The target is Profilin-P, an actin-binding protein from the slime mold Physarum polycephalum.

Target sequence: SWQTYVDEQLVGTGQLDGAIIIGLDGNSWASKNLTLKAGEGQAIAALFKTPANVFASGITINGIKYMGIKGDSRSIYGKKGATGVATVITGQCILIGYYNEKQQPGNAALVVEKLADYLIENGY

Starting binder, an 89-residue miniprotein: SESIEEIEEAKGFVKEHLRNEKSLLKQLEEEREAVGRVDPEIEEDIRMVRRVIRSLKETLRIVKRLLREKKAEEGVAFEEDPEDLRLLQ

A model of the two together, with the target as the first chain:
Amino acid sequence: SWQTYVDEQLVGTGQLDGAIIIGLDGNSWASKNLTLKAGEGQAIAALFKTPANVFASGITINGIKYMGIKGDSRSIYGKKGATGVATVITGQCILIGYYNEKQQPGNAALVVEKLADYLIENGY
Amino acid sequence: SESIEEIEEAKGFVKEHLRNEKSLLKQLEEEREAVGRVDPEIEEDIRMVRRVIRSLKETLRIVKRLLREKKAEEGVAFEEDPEDLRLLQ
């Protein structure tokens, strides 16, 4: 199930403090320890249509604006101090991982990127 | 448009993440050598991390270009940071 991916393959790895999977329409499919405020899911989905906009607007998750540090057709990363977010789009959804100051950004990003590849390989 | 201070902050975050990715790459390469055989999962991790490093390097180049341009517009001297050259290697 989508919740199992969030629980086991995202947060359960220890590399992310919270995670959400949203559909391309911006609606949440599953989440743990992280929520989106109204409109944020749709805004994230819209960013993937023009990813360079993240460098001007940032990416906002749970009301917190993260400064864009990577934005292309595959993934968008944001940072705020020692915390950050890694987001990756697939054919049907967007994976969103949040890491805190005790976690390493590269490990967090790798976890999200690996699950995205797995989903894409399986037709998602 | 963005201020010099905002562009400098973005540059700092890109560099921080790039340093972390390079450290992770080194850790993975050491793990690969310690295992002593081809492990498909380690190889896939290395490929993914290298891809992210390339993207962050490109972002760093773009941010540096924007910073140079903004400083020129405002009459502020641009100082080359030796770490930037090392990170882009």

The site spans the target's strands, which carry Met67, Ile69, Tyr77 and Lys79, and nearby helices, which carry Phe55, Pro105, Leu110 and Lys114. The binder meets it with two helices. Each design is compared with the reference, the best version so far. All structures and binding effects are predictions and may be mistaken.

## Design 1

How does the starting binder respond to E2W in its opening loop and D45V in helix 2?

Prediction: It scores far below the reference. Binder Glu2 only grazes target Phe55, whereas Asp45 rests against target Leu110 and forms a salt bridge with Lys114. Valine cannot pair with that charge, which may contribute, but the variant has no reliable pose and neither swap is tested alone.

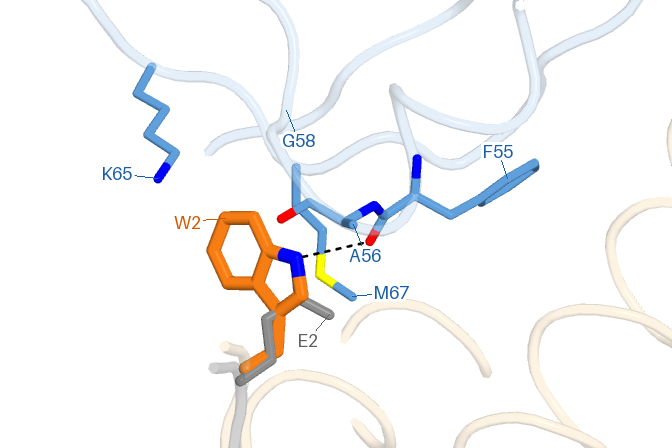
E2W near target Phe55 and Ala56, with the old binder overlaid on the new pose, the old side chain gray, the new one orange and target residues blue. The close-ups each come from a single predicted structure, whose polar contacts are dashed; some don't hold up in repeat predictions, and the text doesn't count them.

## Design 2

What follows from H17V and E21S, both in helix 1?

Prediction: Predicted affinity decreases sharply. Binder His17 lies against target Ile69, Tyr77 and Pro105, while binder Glu21 hardly reaches the surface. Both swaps shorten side chains, but the binder can no longer be placed with confidence, leaving the cause unclear.

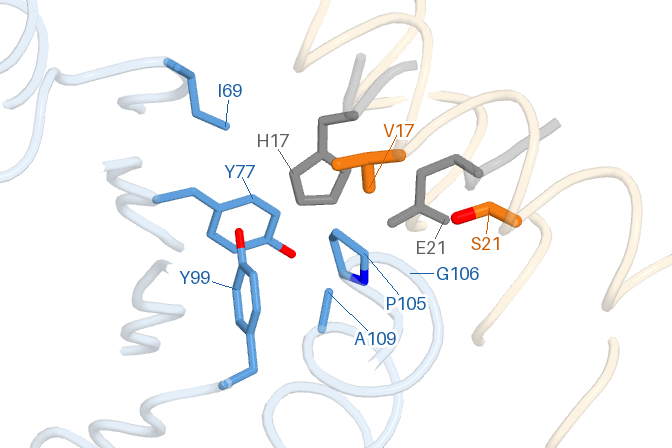
H17V and E21S beside target Ile69, Tyr77 and Pro105.

## Design 3

Where do V14M in helix 1 and R51L in helix 2 place the design?

Prediction: It is probably inferior by the score. Binder Met14 keeps valine's contact with target Ile69 and also reaches Phe55. Binder Leu51 removes a positive charge near target Arg74 but finds no stable partner. These changes look harmless or helpful, so they do not explain the likely decline.

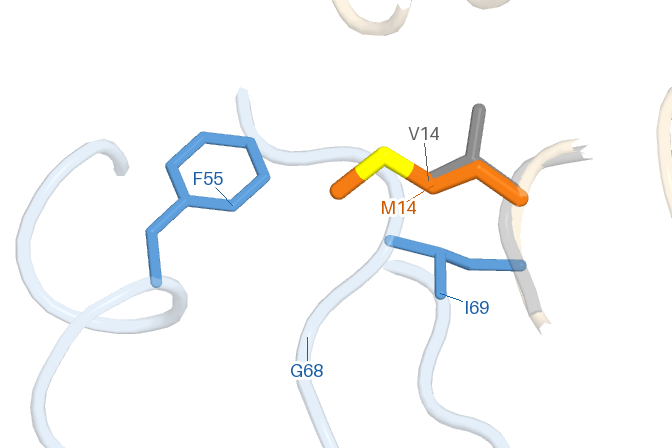
V14M near target Phe55 and Ile69.

## Design 4

What is the effect of F13D and E21N in helix 1?

Prediction: The design is far inferior by the score. Binder Phe13 covers target Met67, Lys79 and Gly81, whereas binder Glu21 is peripheral. Trading a broad ring for a small charged group plausibly costs that packing, although the variant has no dependable pose to confirm it.

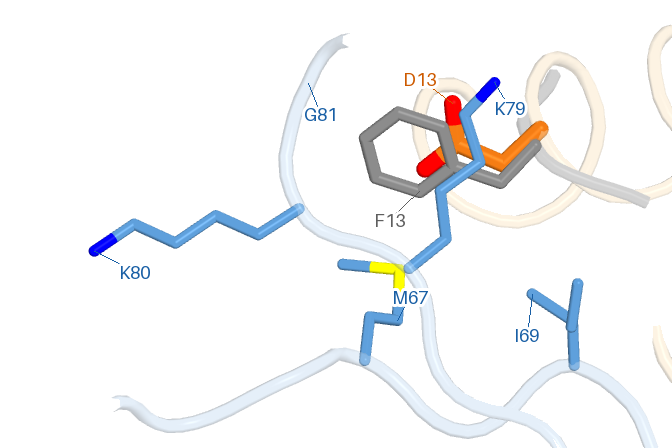
F13D beside target Met67, Lys79 and Gly81.

## Design 5

How do H17T and N20D fare together in helix 1?

Prediction: They score below the reference. Binder Thr17 keeps target Ile69 but loses Tyr77 and Pro105. Binder Asp20 still touches target Pro105, yet lacks asparagine's hydrogen bonds to Gln104 and the Gly106 backbone. Aspartate has no side-chain amide to donate such bonds, though either swap could be responsible.

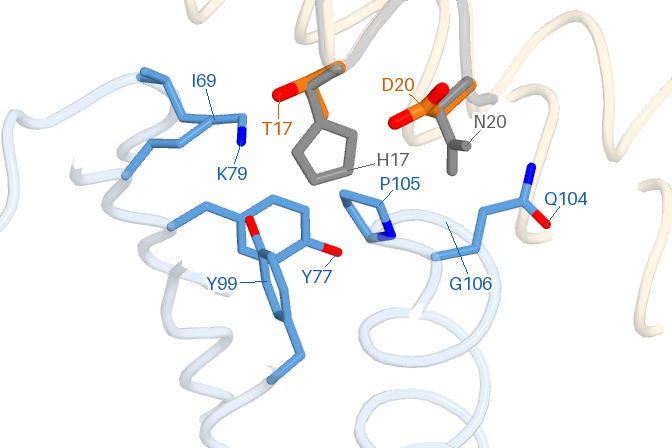
H17T and N20D near target Ile69, Gln104 and Pro105.

## Design 6

What happens when helix 1 takes A10Q and H17W?

Prediction: Predicted affinity increases greatly, and both swaps enter the reference. Where binder Ala10 simply touches target Met67, Gln10 hydrogen-bonds to the target backbone at Phe55 and Gly68. Binder Trp17 retains histidine's partners and adds target Lys79 and Tyr99. The longer amide and the wider ring may both help, but their shares cannot be separated.

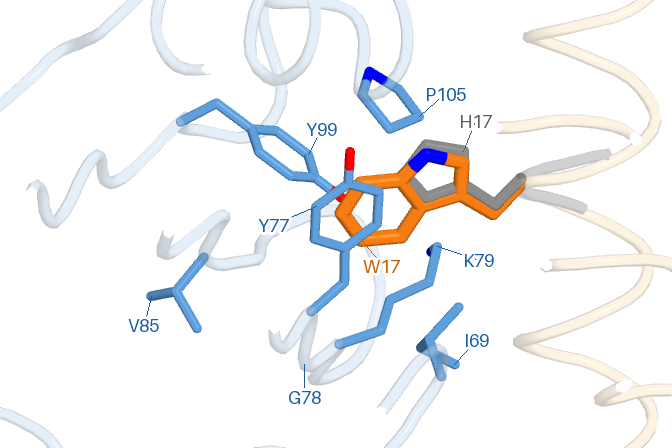
H17W among target Ile69, Tyr77, Lys79, Tyr99 and Pro105.

## Design 7

How does pairing E2K in the loop with L66M in helix 2 turn out?

Prediction: The pair scores above the reference and is carried forward. Binder Glu2 only skims target Ala56, while Lys2 hydrogen-bonds to the backbone of target Phe55. Binder Met66 brushes that same residue, where leucine has no lasting contact, and binder Ile62 now leans on it too. Closer engagement of target Phe55 may explain the gain.

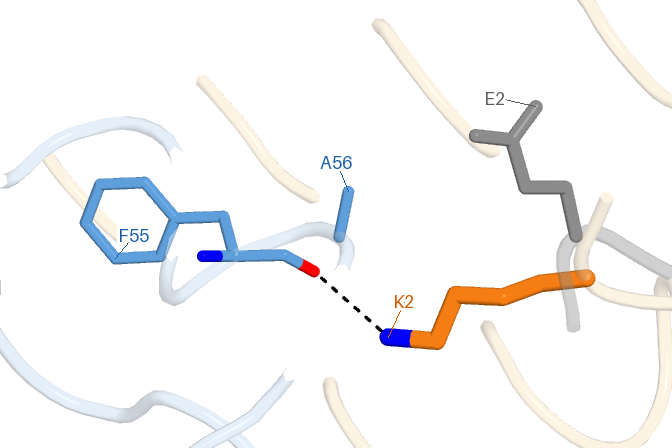
E2K beside target Phe55 and Ala56.

## Design 8

What do D45K and T59S do in helix 2?

Prediction: The score is about level, so the reference stays. Binder Lys45 keeps target Leu110 but forfeits the salt bridge to Lys114. Binder Ser59, lacking threonine's methyl, stops packing against target Ile69 but still hydrogen-bonds to its backbone. New contacts, including a salt bridge from binder Arg51 to target Asp117, may offset the losses.

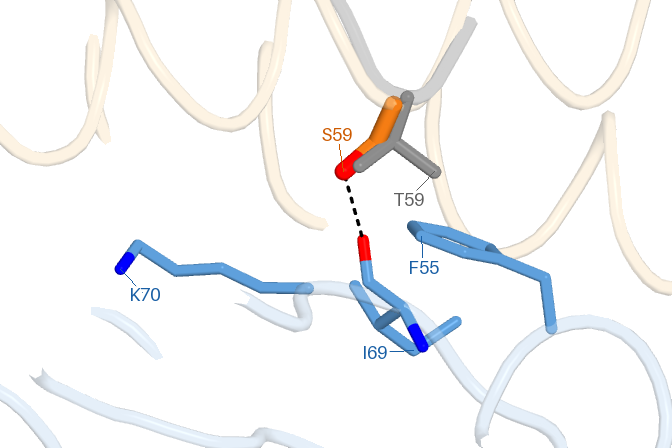
T59S near target Phe55, Ile69 and Lys70.

## Design 9

How does helix 1 respond to W17V and E21H?

Prediction: Predicted affinity is essentially unchanged, and neither swap is kept. Binder Val17 holds target Ile69, Lys79 and Pro105 but loses Tyr77 and Tyr99. Binder His21 settles against target Gly106, which glutamate only grazes. This may compensate, and a large ring at binder position 17 appears dispensable in this combination.

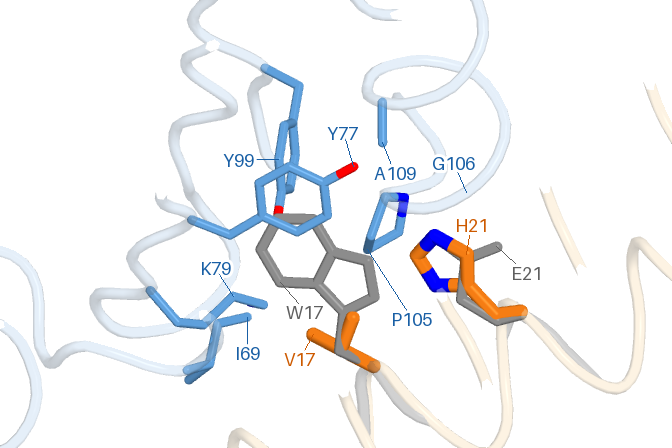
W17V and E21H beside target Ile69, Pro105 and Gly106.

## Design 10

Where does W17F in helix 1 rank when joined by E74N in helix 2?

Prediction: It scores below the reference. Binder Phe17 keeps most of tryptophan's partners but misses target Tyr99, and binder position 74 has no steady contact either way. Valine also misses that tyrosine without a net penalty, so ring size alone is no explanation. Lost packing elsewhere, such as binder Val52 against target Tyr77, may matter.

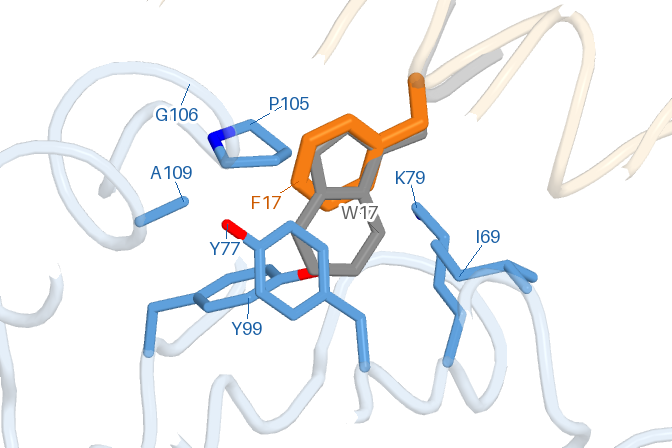
W17F among target Tyr77, Tyr99 and Pro105.

## Design 11

What comes of K2M in the loop and L56D in helix 2?

Prediction: Predicted affinity decreases steeply. Binder Met2 cannot make lysine's hydrogen bond to the target Phe55 backbone. Binder Asp56 exchanges leucine's packing against target Ile69 for a salt bridge to Lys70. The new ion pair seems a poor substitute for the lost bond and nonpolar contact.

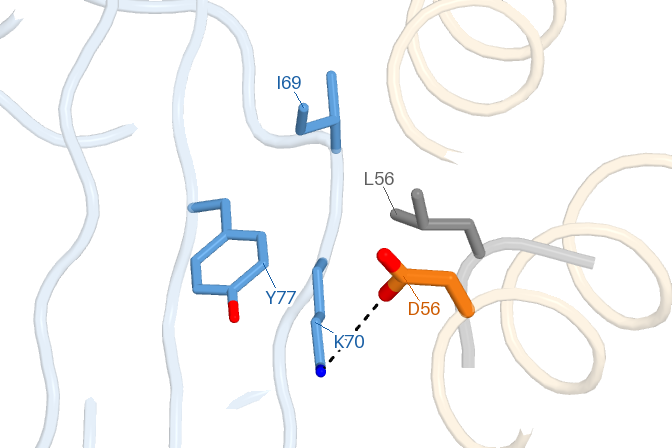
L56D near target Ile69, Lys70 and Tyr77.

## Design 12

How do M48I and T59S in helix 2 compare with the reference?

Prediction: This design is superior by the score and becomes the reference. Binder Ile48 keeps methionine's contacts with target Leu110, Glu113 and Lys114 but leaves Asp117, which gains a salt bridge to binder Arg51. Binder Ser59 again retains its bond to the target Ile69 backbone. A shorter, branched residue at 48 may suit this patch, though neither swap is isolated.

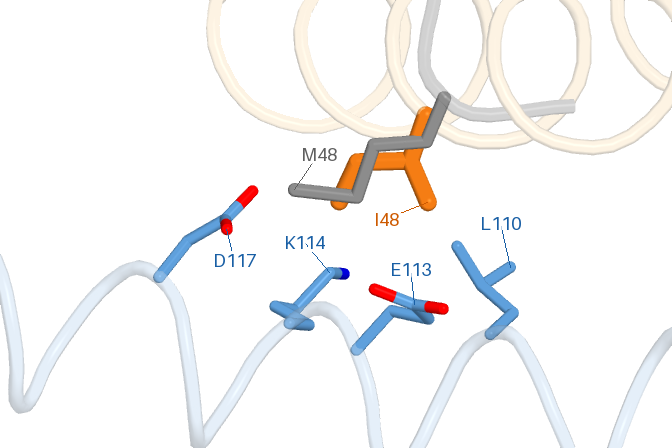
M48I beside target Leu110, Glu113, Lys114 and Asp117.

## Design 13

What results from N20T in helix 1 and S59W in helix 2?

Prediction: Predicted affinity decreases. Binder Thr20 loses the hydrogen bonds to target Gln104 and Gly106. Binder Trp59 spreads over target Ala52, Phe55, Lys70 and Gly71, bonding to the backbone of Gly71 instead of Ile69. The added surface apparently fails to repay the disturbed hydrogen bonds.

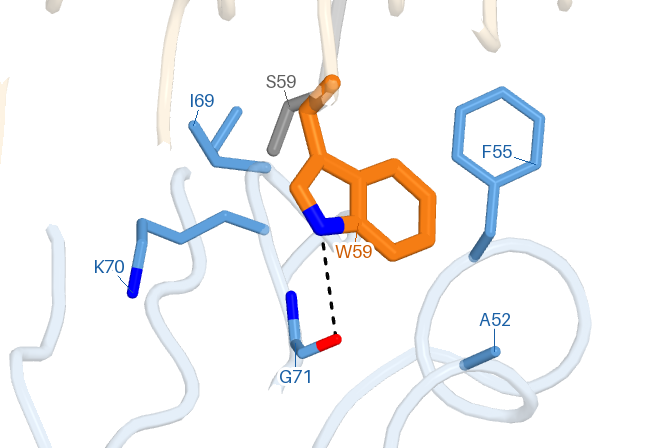
S59W near target Ala52, Phe55 and Gly71.

## Design 14

How does the binder fare with E21N in helix 1 and S59Y in helix 2?

Prediction: It is inferior by the score. Binder Asn21 withdraws from target Gly106, and binder Tyr59 shifts its backbone bond from target Ile69 to Gly71. Binder Gln10 also loses its bond to target Phe55. Both aromatic swaps at 59 accompany declines, suggesting that bulk there unsettles other contacts, though each has a companion swap.

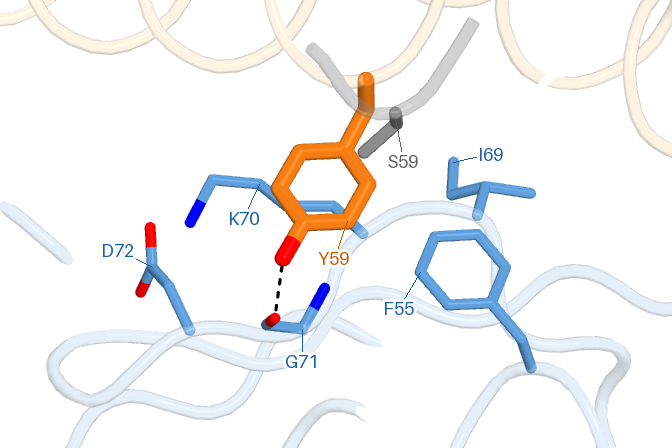
S59Y beside target Phe55, Lys70 and Gly71.

## Design 15

What changes with V14S in helix 1 and E41K in helix 2?

Prediction: The design roughly ties the reference, which is retained. Binder Ser14 still touches target Ile69, as valine does, while binder Lys41 gives up glutamate's salt bridge to target Lys114. That bridge appears to contribute little.

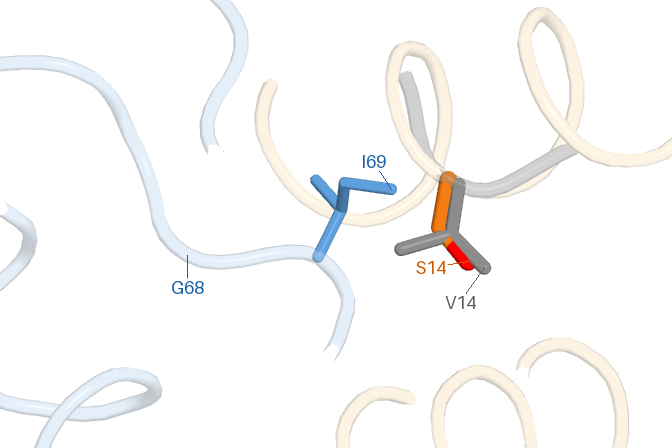
V14S near target Gly68 and Ile69.

## What the target wants

Design 12 is the overall best and scores far above the start, with a confidently modelled interface. It carries E2K, A10Q, H17W, M48I, T59S and L66M.

Final sequence: SKSIEEIEEQKGFVKEWLRNEKSLLKQLEEEREAVGRVDPEIEEDIRIVRRVIRSLKESLRIVKRMLREKKAEEGVAFEEDPEDLRLLQ

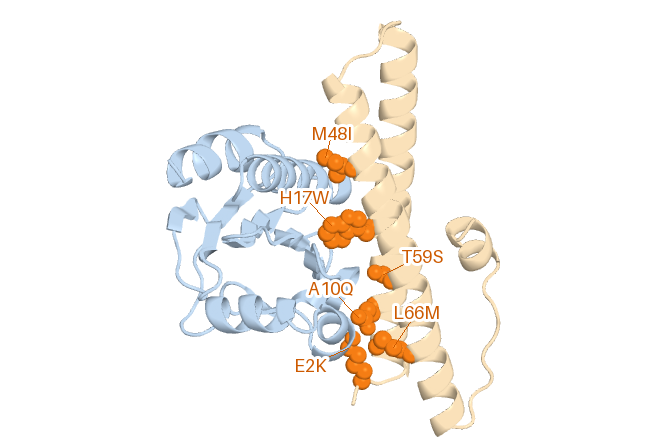
The final complex, with the target pale blue, the binder pale orange and side chains that differ from the start as orange spheres.

On binder helix 1, the predictions favor an aromatic Phe13 over target Met67 and Lys79, and Trp17 against target Ile69, Tyr77, Tyr99 and Pro105, although binder Val17 with His21 does about as well. They also favor polar side chains that reach the target backbone: binder Gln10 and Asn20, plus Lys2 in the loop.

On helix 2, they favor nonpolar binder residues, with Ile48 against target Leu110 and Leu56 against target Ile69, and a small hydroxyl side chain at 59. Individual salt bridges to target Lys114 seem negotiable. Judging from paired swaps, the predictions disfavor aspartate at binder positions 13 and 56, replacing Asn20, and bulky rings at 59.